The target is a cytochrome P460 domain-containing protein; P460 cytochromes are heme proteins.

Target sequence: MIRTALSLAILAGISSAPILADDNGVPYPEDYRDWHHVKSMVIEEGHDLYEAFGGIHHLYANDAALEGYQAGSFPDGAVIVFDLLEAEHGGNAVTEGSRKVLGVMHKDSGRYAETGGWGFEGFAEGDRGRRAVGKEADTACFQCHTSQRDHDYVFSRLRK

The binder is a 66-residue minibinder of three helices, with a loop between the second and third and a short tail after the third.

Starting design: GETISEKVLRFLEKKSKDNPAAEIPLKQMKKLIEKNGEEKAYDDKGRFSPLYKMLLFFPLQSDDFR

A model of the two together, with the target as the first chain:
Amino acid sequence: MIRTALSLAILAGISSAPILADDNGVPYPEDYRDWHHVKSMVIEEGHDLYEAFGGIHHLYANDAALEGYQAGSFPDGAVIVFDLLEAEHGGNAVTEGSRKVLGVMHKDSGRYAETGGWGFEGFAEGDRGRRAVGKEADTACFQCHTSQRDHDYVFSRLRK
Amino acid sequence: GETISEKVLRFLEKKSKDNPAAEIPLKQMKKLIEKNGEEKAYDDKGRFSPLYKMLLFFPLQSDDFR
Repeated sequence: MIRTALSLAILAGISSAPILADDNGVPYPEDYRDWHHVKSMVIEEGHDLYEAFGGIHHLYANDAALEGYQAGSFPDGAVIVFDLLEAEHGGNAVTEGSRKVLGVMHKDSGRYAETGGWGFEGFAEGDRGRRAVGKEADTACFQCHTSQRDHDYVFSRLRK
Repeated sequence: GETISEKVLRFLEKKSKDNPAAEIPLKQMKKLIEKNGEEKAYDDKGRFSPLYKMLLFFPLQSDDFR
């Protein structure tokens, strides 16, 4: 006697999970905190962007991106990461809190020709399954970077 | 009061007066809002959307946007 399999389909259809962006092929940056630390910034209360970007953030660059900073042109495989964390104040110290967003620029000149050779992605809360950019990279990311054409679309500079 | 997206737009408007490079982020922010609606600038918990954050994440590394 065949029993109903429809029960599982109905339960799956009740889910109200948020719509995720399409996978644009930008890899999650495995072990990026082992890479070269480029710079940090703390955005405190009183800054005009505090509610949007408040916290502490770090930039990381893999070895290929280090070559890019030095040469002014980033080779394929270069990755730059923007790691935004909550800034927790206490005891006259600022400590890293939970991750808010992990932003990624990944150089692949063949794949991302329409956006200067760069793929762009943001992982909400650093969750590899929660892509925010997907197919929006041109409008949400690359167009802003066109002001940096002479530096291969990169705003940051390496510090010693 | 002023919403988070309105505060970001005001910041970009201020920066664009002295820095032509800030005009592009201002234009793109307005395009995203027009395309998606103001409410989509926020996630289910009212936090500023990661998509909109990506607009300025890397530009913030320039002295022009600090």

The third helix lies at the centre of the interface. Its Phe57 and Phe58 reach into a nonpolar region of the target that includes Phe53, Phe82, Val101 and Met105, while its Met54 and Leu51 sit near the target's Val133 and Cys141. The second helix runs beside the target segment from Thr139 to Cys144, where the binder's Gln28 makes a side-chain hydrogen bond to the backbone of Thr139 and Leu32 covers Thr139 and Ala140. The first helix faces an acidic edge, with binder Lys7 paired to the target's Glu51 and binder Lys14 to its Asp48. The structures and the outcomes described here all come from computation, not from experiment.

The first variant, D44E/L56I, edits the loop and the third helix. It is predicted to bind more weakly than the incumbent, here the starting design. Residue 44 has no lasting contact with the target before or after, and Ile56 still rests on the target's Phe53 as Leu56 did. Elsewhere, binder Arg10 gains a salt bridge with the target's Asp48, but Leu32 loses Thr139 and Ala140. That lost nonpolar contact may explain the result.

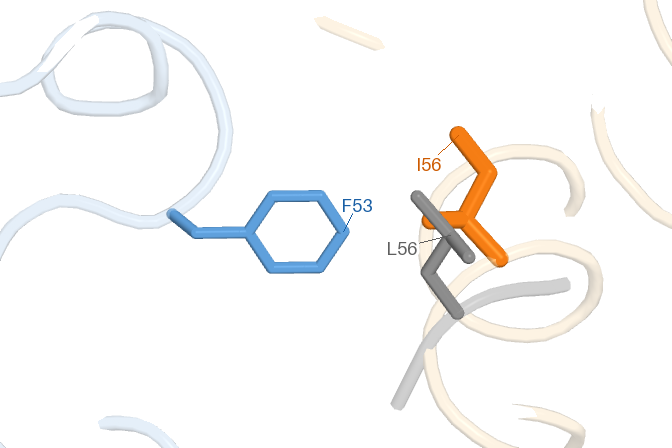
Close-up of L56I beside the target's Phe53, with the old side chain in gray, the new one in orange and the target in blue. Dashes in these pictures mark polar contacts in a single prediction; the text follows the consensus of the predictions, so the two can differ.

Variant K7L/A21D/K53E, made from the same starting design, touches all three helices. It is expected to hurt binding badly. Leu7 still lies against the target's Glu51 and adds Leu49, but the salt bridge Lys7 made with Glu51 is gone. Glu53 stays on the target's Phe53, and residue 21 has no steady partner either way. Binder Arg47 also loses its salt bridge with the target's Glu125. A likely reason is the loss of positive charge beside an acidic surface.

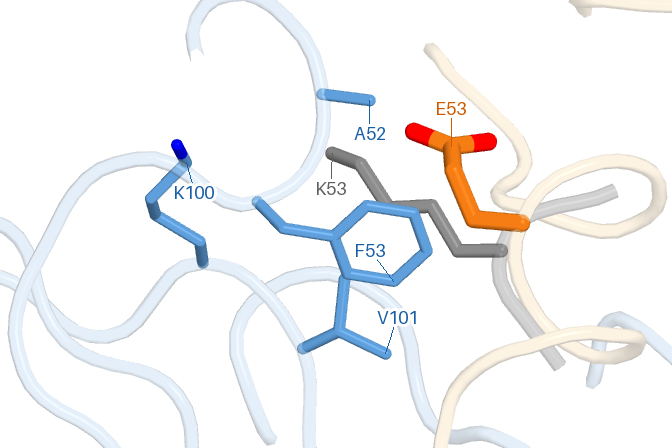
Close-up of K53E, with the target's Ala52, Phe53, Lys100 and Val101 drawn.

In L32N/F65V, one edit falls in the second helix and the other in the tail. The variant is predicted to bind much more weakly, and the binder shifts on the target. Leu32 covered Thr139 and Ala140; Asn32 holds no steady contact. Val65 does gain ground, resting on the target's Met41 and hydrogen-bonding through its own backbone to His47, where Phe65 had only grazed Phe155. Polar asparagine is probably a poor replacement for leucine at this nonpolar contact.

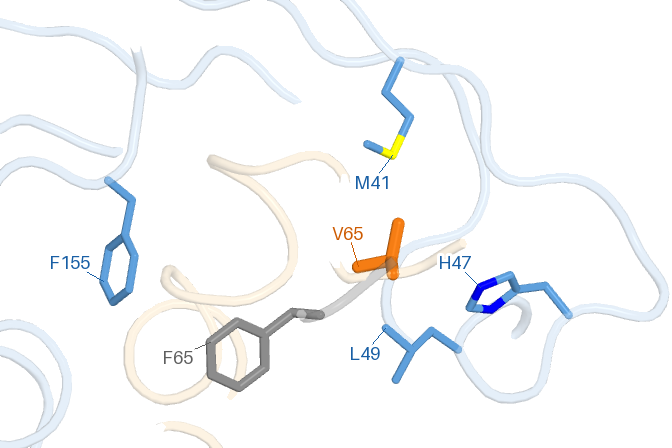
Close-up of F65V, with the target's Met41, His47, Leu49 and Phe155 drawn.

Variant I4M/L56N/F58Y edits the first helix once and the third twice. A large loss of affinity is predicted. In the incumbent, Ile4 meets the target's Glu51 and Ala52, Leu56 meets Phe53, and Phe58 sits among Ile80, Phe82, Gly103, Val104, Met105 and His145. The model finds no trustworthy placement for the variant, so its new contacts cannot be read. One plausible problem is the added polarity of Asn56 and Tyr58 in nonpolar surroundings.

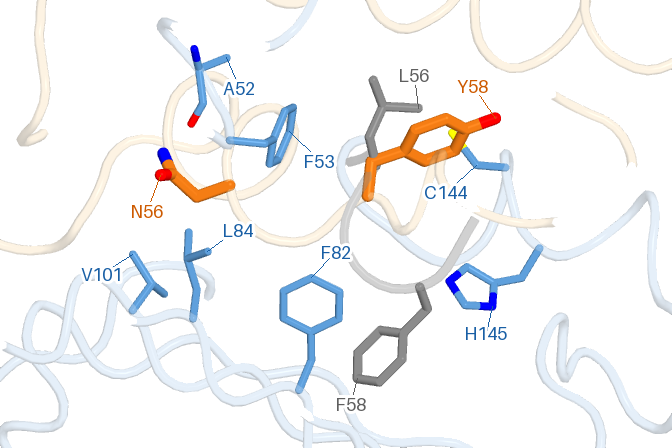
F58Y and L56N laid onto the earlier design's pose, with the target's Ala52, Phe53, Phe82, Leu84, Val101, Cys144 and His145 drawn.

Variant A21D/D44K/M54F is also expected to hurt severely. Ala21 and Asp44 have no lasting target contacts in the incumbent, whereas Met54, in the third helix, is surrounded by the target's Gly103, Glu121, Gly122, Val133 and Cys141. Again the model gives no reliable pose. The rigid ring of phenylalanine may fit this enclosed site less well than flexible methionine, though the other two edits could share the blame.

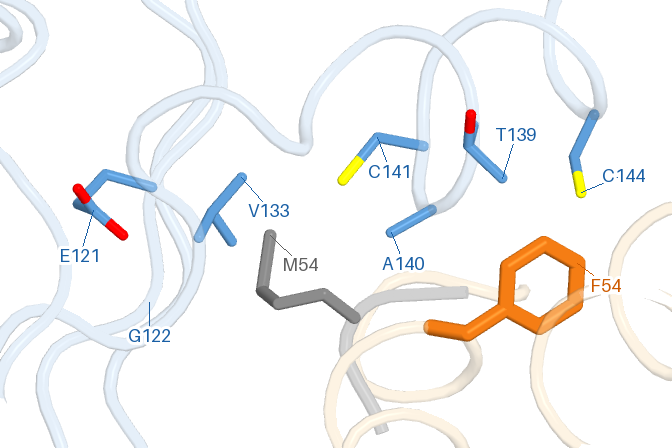
M54F laid onto the earlier design's pose, with the target's Glu121, Gly122, Val133, Thr139, Ala140, Cys141 and Cys144 drawn.

Variant K14R/D44E/F57I makes one edit each in the first helix, the loop and the third helix. It is predicted to bind more tightly, so all three edits carry forward into the incumbent. Arg14 keeps the salt bridge with the target's Asp48, and Glu44 comes only lightly near Arg130. Ile57 still meets the target's Phe53 and Phe82 but gives up Leu84, Val101 and Gly103, while binder Lys53 picks up Val101. These contacts do not clearly explain the gain.

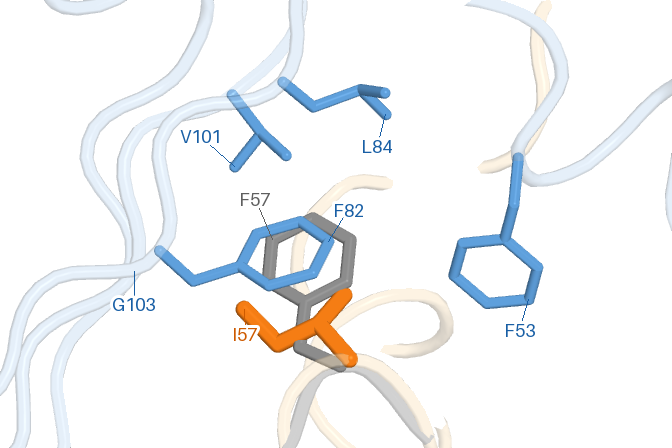
Close-up of F57I, with the target's Phe53, Phe82, Leu84, Val101 and Gly103 drawn.

Three edits to the third helix make up L51E/K53V/L60M, which is expected to hurt. Leu51 touched the target's Val133, Glu136 and Ala140; Glu51 holds none of them. Val53 keeps the target's Phe53 but loses Val101, while Met60 reaches Leu49 and Phe82 as well as Phe53. Binder Gln28 also loses its hydrogen bond to Thr139. Negative charge near the target's Glu136 is a likely drawback.

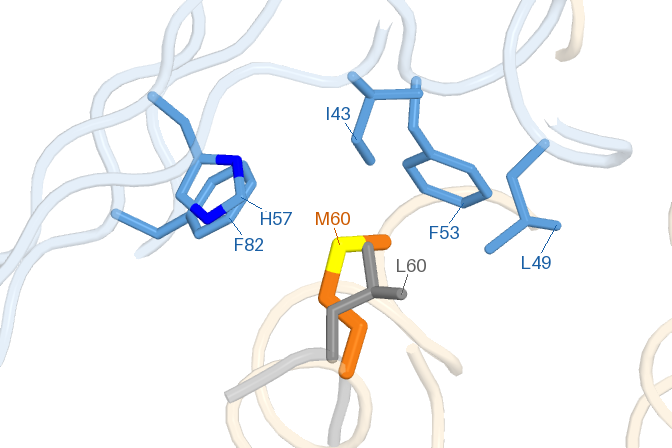
Close-up of L60M, with the target's Ile43, Leu49, Phe53, His57 and Phe82 drawn.

Variant Q28K/L51W/L55I is predicted to bind far more weakly than the incumbent. In the second helix, Lys28 hydrogen-bonds to the target's Gln143 but no longer to the backbone of Thr139. In the third, Trp51 only skims Ala132 and Val133, and Ile55 loses both the backbone hydrogen bond to Ala140 and most of its hold on Cys144. Tryptophan's bulk may be too much for the space leucine filled.

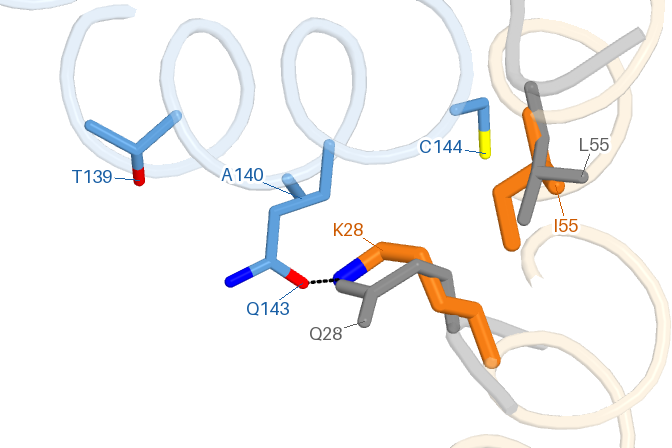
Close-up of Q28K and L55I, with the target's Thr139, Ala140, Gln143 and Cys144 drawn.

Variant Y42D/F48L/L56I places two edits in the loop and one in the third helix. It is expected to help, and its three edits join the incumbent. Residue 42 has no steady target contact before or after. Leu48 keeps Ala52 and adds the target's Phe53, which Ile56 also continues to touch. Some contacts disappear, including the backbone hydrogen bond between Leu55 and Ala140. The smaller, flexible leucine perhaps settles better against Phe53.

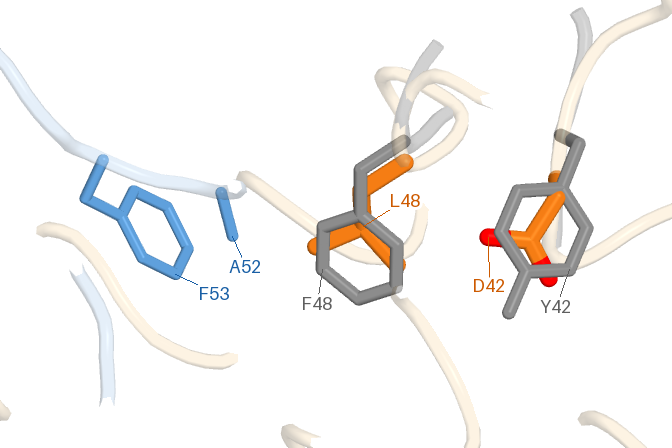
Close-up of F48L and Y42D, with the target's Ala52 and Phe53 drawn.

Variant F11W/K31F/L60P edits each helix once, and its predicted binding is much weaker. In the incumbent, Phe11 covers the target's Asp48 and Leu49, Lys31 lies on Thr139, and Leu60 meets Ile43. No dependable pose emerges for the variant. Proline tends to disrupt helices, so Pro60 is a reasonable suspect, but the larger Trp11 and the uncharged Phe31 cannot be cleared.

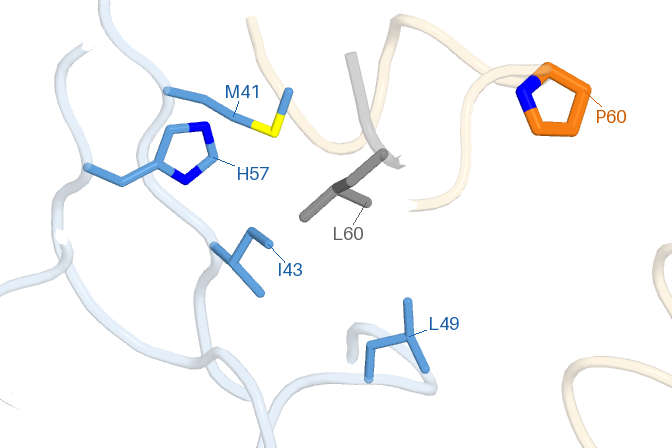
L60P laid onto the earlier design's pose, with the target's Met41, Ile43, Leu49 and His57 drawn.

Variant P25L/Q28N/L55Y works on the second and third helices, and it is expected to hurt greatly. Leu25 stays on the target's Cys144, as Pro25 did. Asn28 bonds to Gln143 but loses the backbone of Thr139, and Tyr55 moves from Cys144 to Ala140 and Cys141. Leu32 and Lys35 also lose their target contacts. Asparagine's shorter side chain may be unable to replace glutamine's reach.

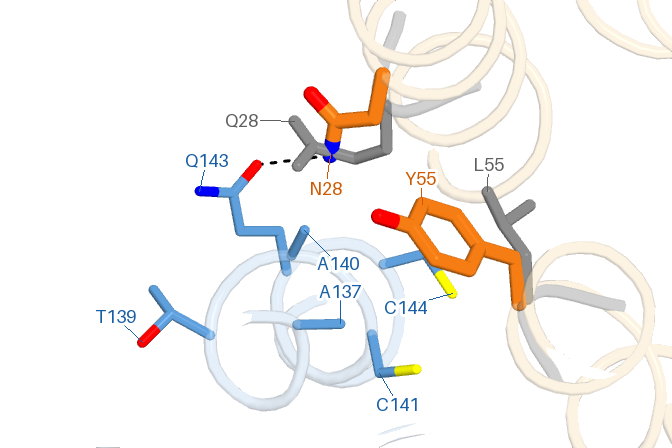
Close-up of Q28N and L55Y, with the target's Ala137, Thr139, Ala140, Cys141, Gln143 and Cys144 drawn.

With L32H/K53W, binding is predicted to be far weaker, and the binder shifts its position. His32 makes a side-chain hydrogen bond to the backbone of Thr139 but drops Ala140. Trp53 keeps the target's Phe53 and Val101 and adds Gly122 and Ala132. Yet Lys35 loses its salt bridge with Glu136, and Leu51 loses Val133. The large tryptophan may push neighboring parts of the interface out of place.

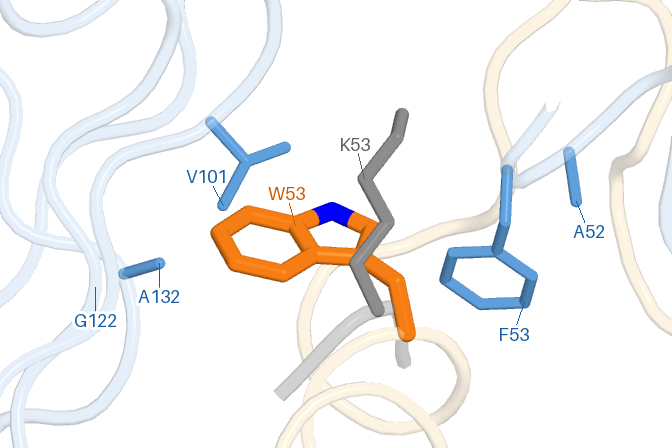
Close-up of K53W, with the target's Ala52, Phe53, Val101, Gly122 and Ala132 drawn.

Variant L32I/Q61V, one edit in the second helix and one near the end of the third, is expected to hurt strongly. Ile32 keeps Ala140 but not Thr139. Val61 still lies against the target's Leu59, Phe155 and Ser156, gains Phe82, and bonds through its backbone to Lys39. What it cannot keep is the side-chain hydrogen bond Gln61 made to His57, since valine has no polar group there; this may be the main cost.

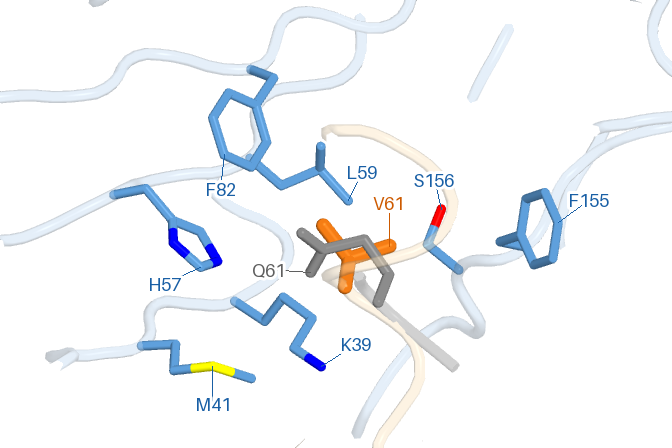
Close-up of Q61V, with the target's Lys39, Met41, His57, Leu59, Phe82, Phe155 and Ser156 drawn.

Variant K35E/P59A is predicted to bind much more weakly. At the end of the second helix, Lys35 formed a salt bridge with the target's Glu136; Glu35 has no steady contact. In the third helix, Ala59 remains on Phe155, as Pro59 was. Binder Arg47 also loses its salt bridge with Glu125. Reversing the charge opposite Glu136 is the likelier cause, since like charges repel.

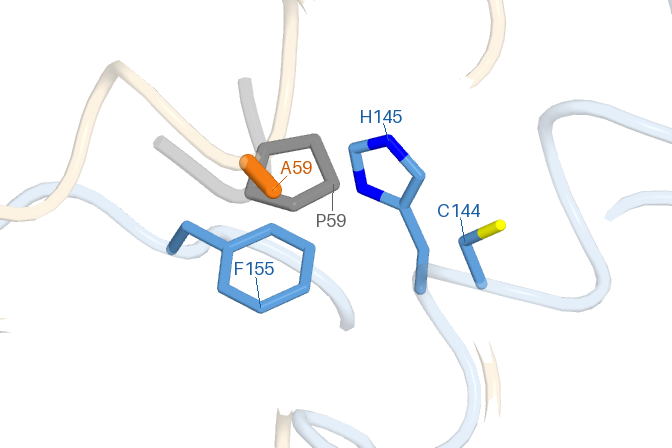
Close-up of P59A, with the target's Cys144, His145 and Phe155 drawn.

Variant L51Q/M54R/L60K puts three polar or charged side chains into the third helix, and it is expected to hurt severely. The incumbent's Leu51 touches Val133, Glu136 and Ala140, its Met54 is enclosed by Gly103, Glu121, Gly122, Val133 and Cys141, and its Leu60 meets Ile43. The variant has no reliable pose. Burying polar groups at these mostly nonpolar contacts is probably costly.

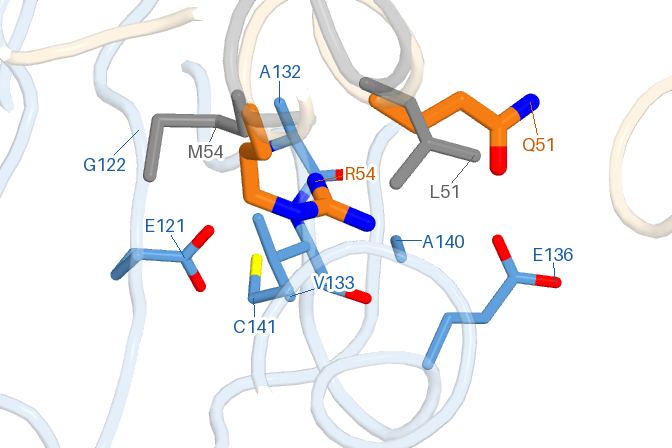
M54R and L51Q laid onto the earlier design's pose, with the target's Glu121, Gly122, Ala132, Val133, Glu136, Ala140 and Cys141 drawn.

Variant K7R/K53I/F58L is predicted to bind far more weakly. Arg7 keeps the salt bridge with the target's Glu51, and Ile53 keeps both Phe53 and Val101. Leu58 retains Phe82, Met105 and His145 and gains Phe120, but loses Gly103 and Val104. Leucine lacks the aromatic ring of phenylalanine, which may matter among these neighbors.

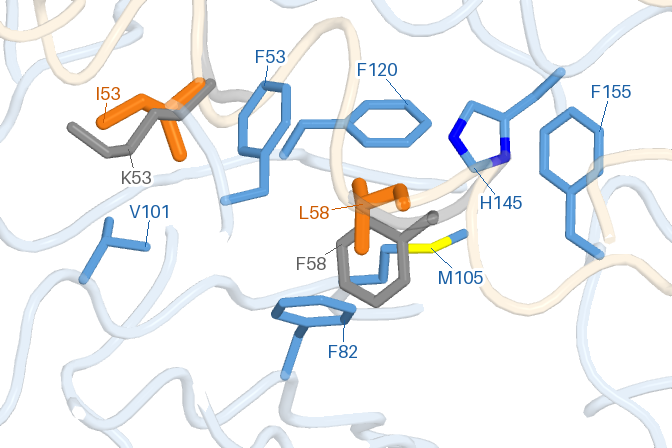
Close-up of F58L and K53I, with the target's Phe53, Phe82, Val101, Met105, Phe120, His145 and Phe155 drawn.

Variant P25A/R47Q edits the second helix and the loop. Tighter binding is predicted, and both edits are kept. Ala25 only brushes Cys144, which Pro25 had covered. Gln47 gives up Arg47's salt bridge with the target's Glu125 for a side-chain hydrogen bond to the backbone of Glu51. Binder Ala21 gains Phe155, and the backbone of Gln61 gains a hydrogen bond to Lys39. The new polar contacts may help, but the two edits cannot be separated.

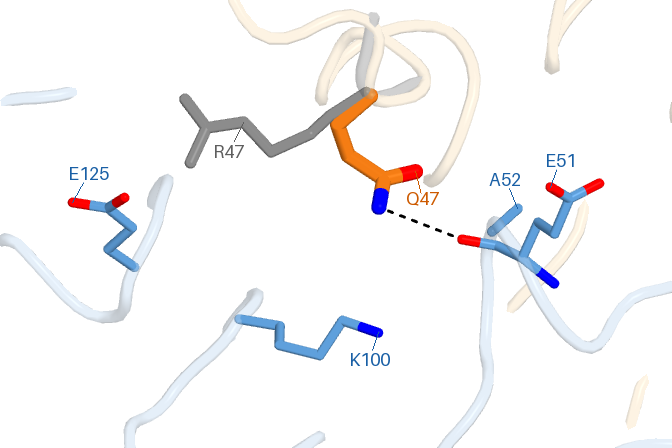
Close-up of R47Q, with the target's Glu51, Ala52, Lys100 and Glu125 drawn.

This last incumbent is the best design overall, and it is predicted to bind much more tightly than the starting design. It carries K14R, P25A, Y42D, D44E, R47Q, F48L, L56I and F57I.

Final design: GETISEKVLRFLERKSKDNPAAEIALKQMKKLIEKNGEEKADDEKGQLSPLYKMLIIFPLQSDDFR

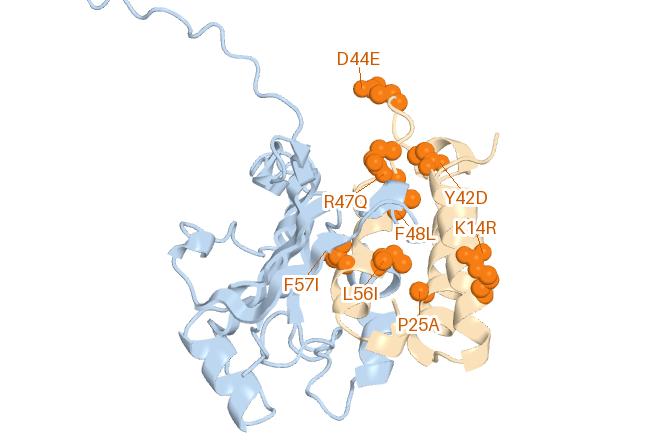
The whole final complex, with the target in pale blue, the binder in pale orange and the side chains that differ from the start as orange spheres.

Every variant combined several edits, so the lessons for single positions remain tentative. The predictions favor a nonpolar third helix: leucine at 51, methionine at 54 and phenylalanine at 58, against the target's Val133, Cys141, Phe82 and Met105. Each replacement tried at these positions came in a losing variant, whether polar, charged or simply a different nonpolar shape. Leucine at 60 follows the same pattern. Isoleucine is accepted at 57, and at 56 it appears in both a losing and a winning variant.

On the second helix, the target seems to want leucine at 32, over Thr139 and Ala140, and glutamine at 28, able to reach the backbone of Thr139. Gln61 plays a similar polar role opposite His57. Around the acidic residues, positive charge looks useful: lysine at 7 for Glu51, arginine at 14 for Asp48 and lysine at 35 for Glu136. In the loop, leucine at 48 and glutamine at 47 belong to winning variants. The changes to avoid are negative charge facing Glu51 or Glu136, polar groups among the nonpolar contacts, and proline late in the third helix. Keeping a contact is not enough by itself, because several losing variants kept most of theirs.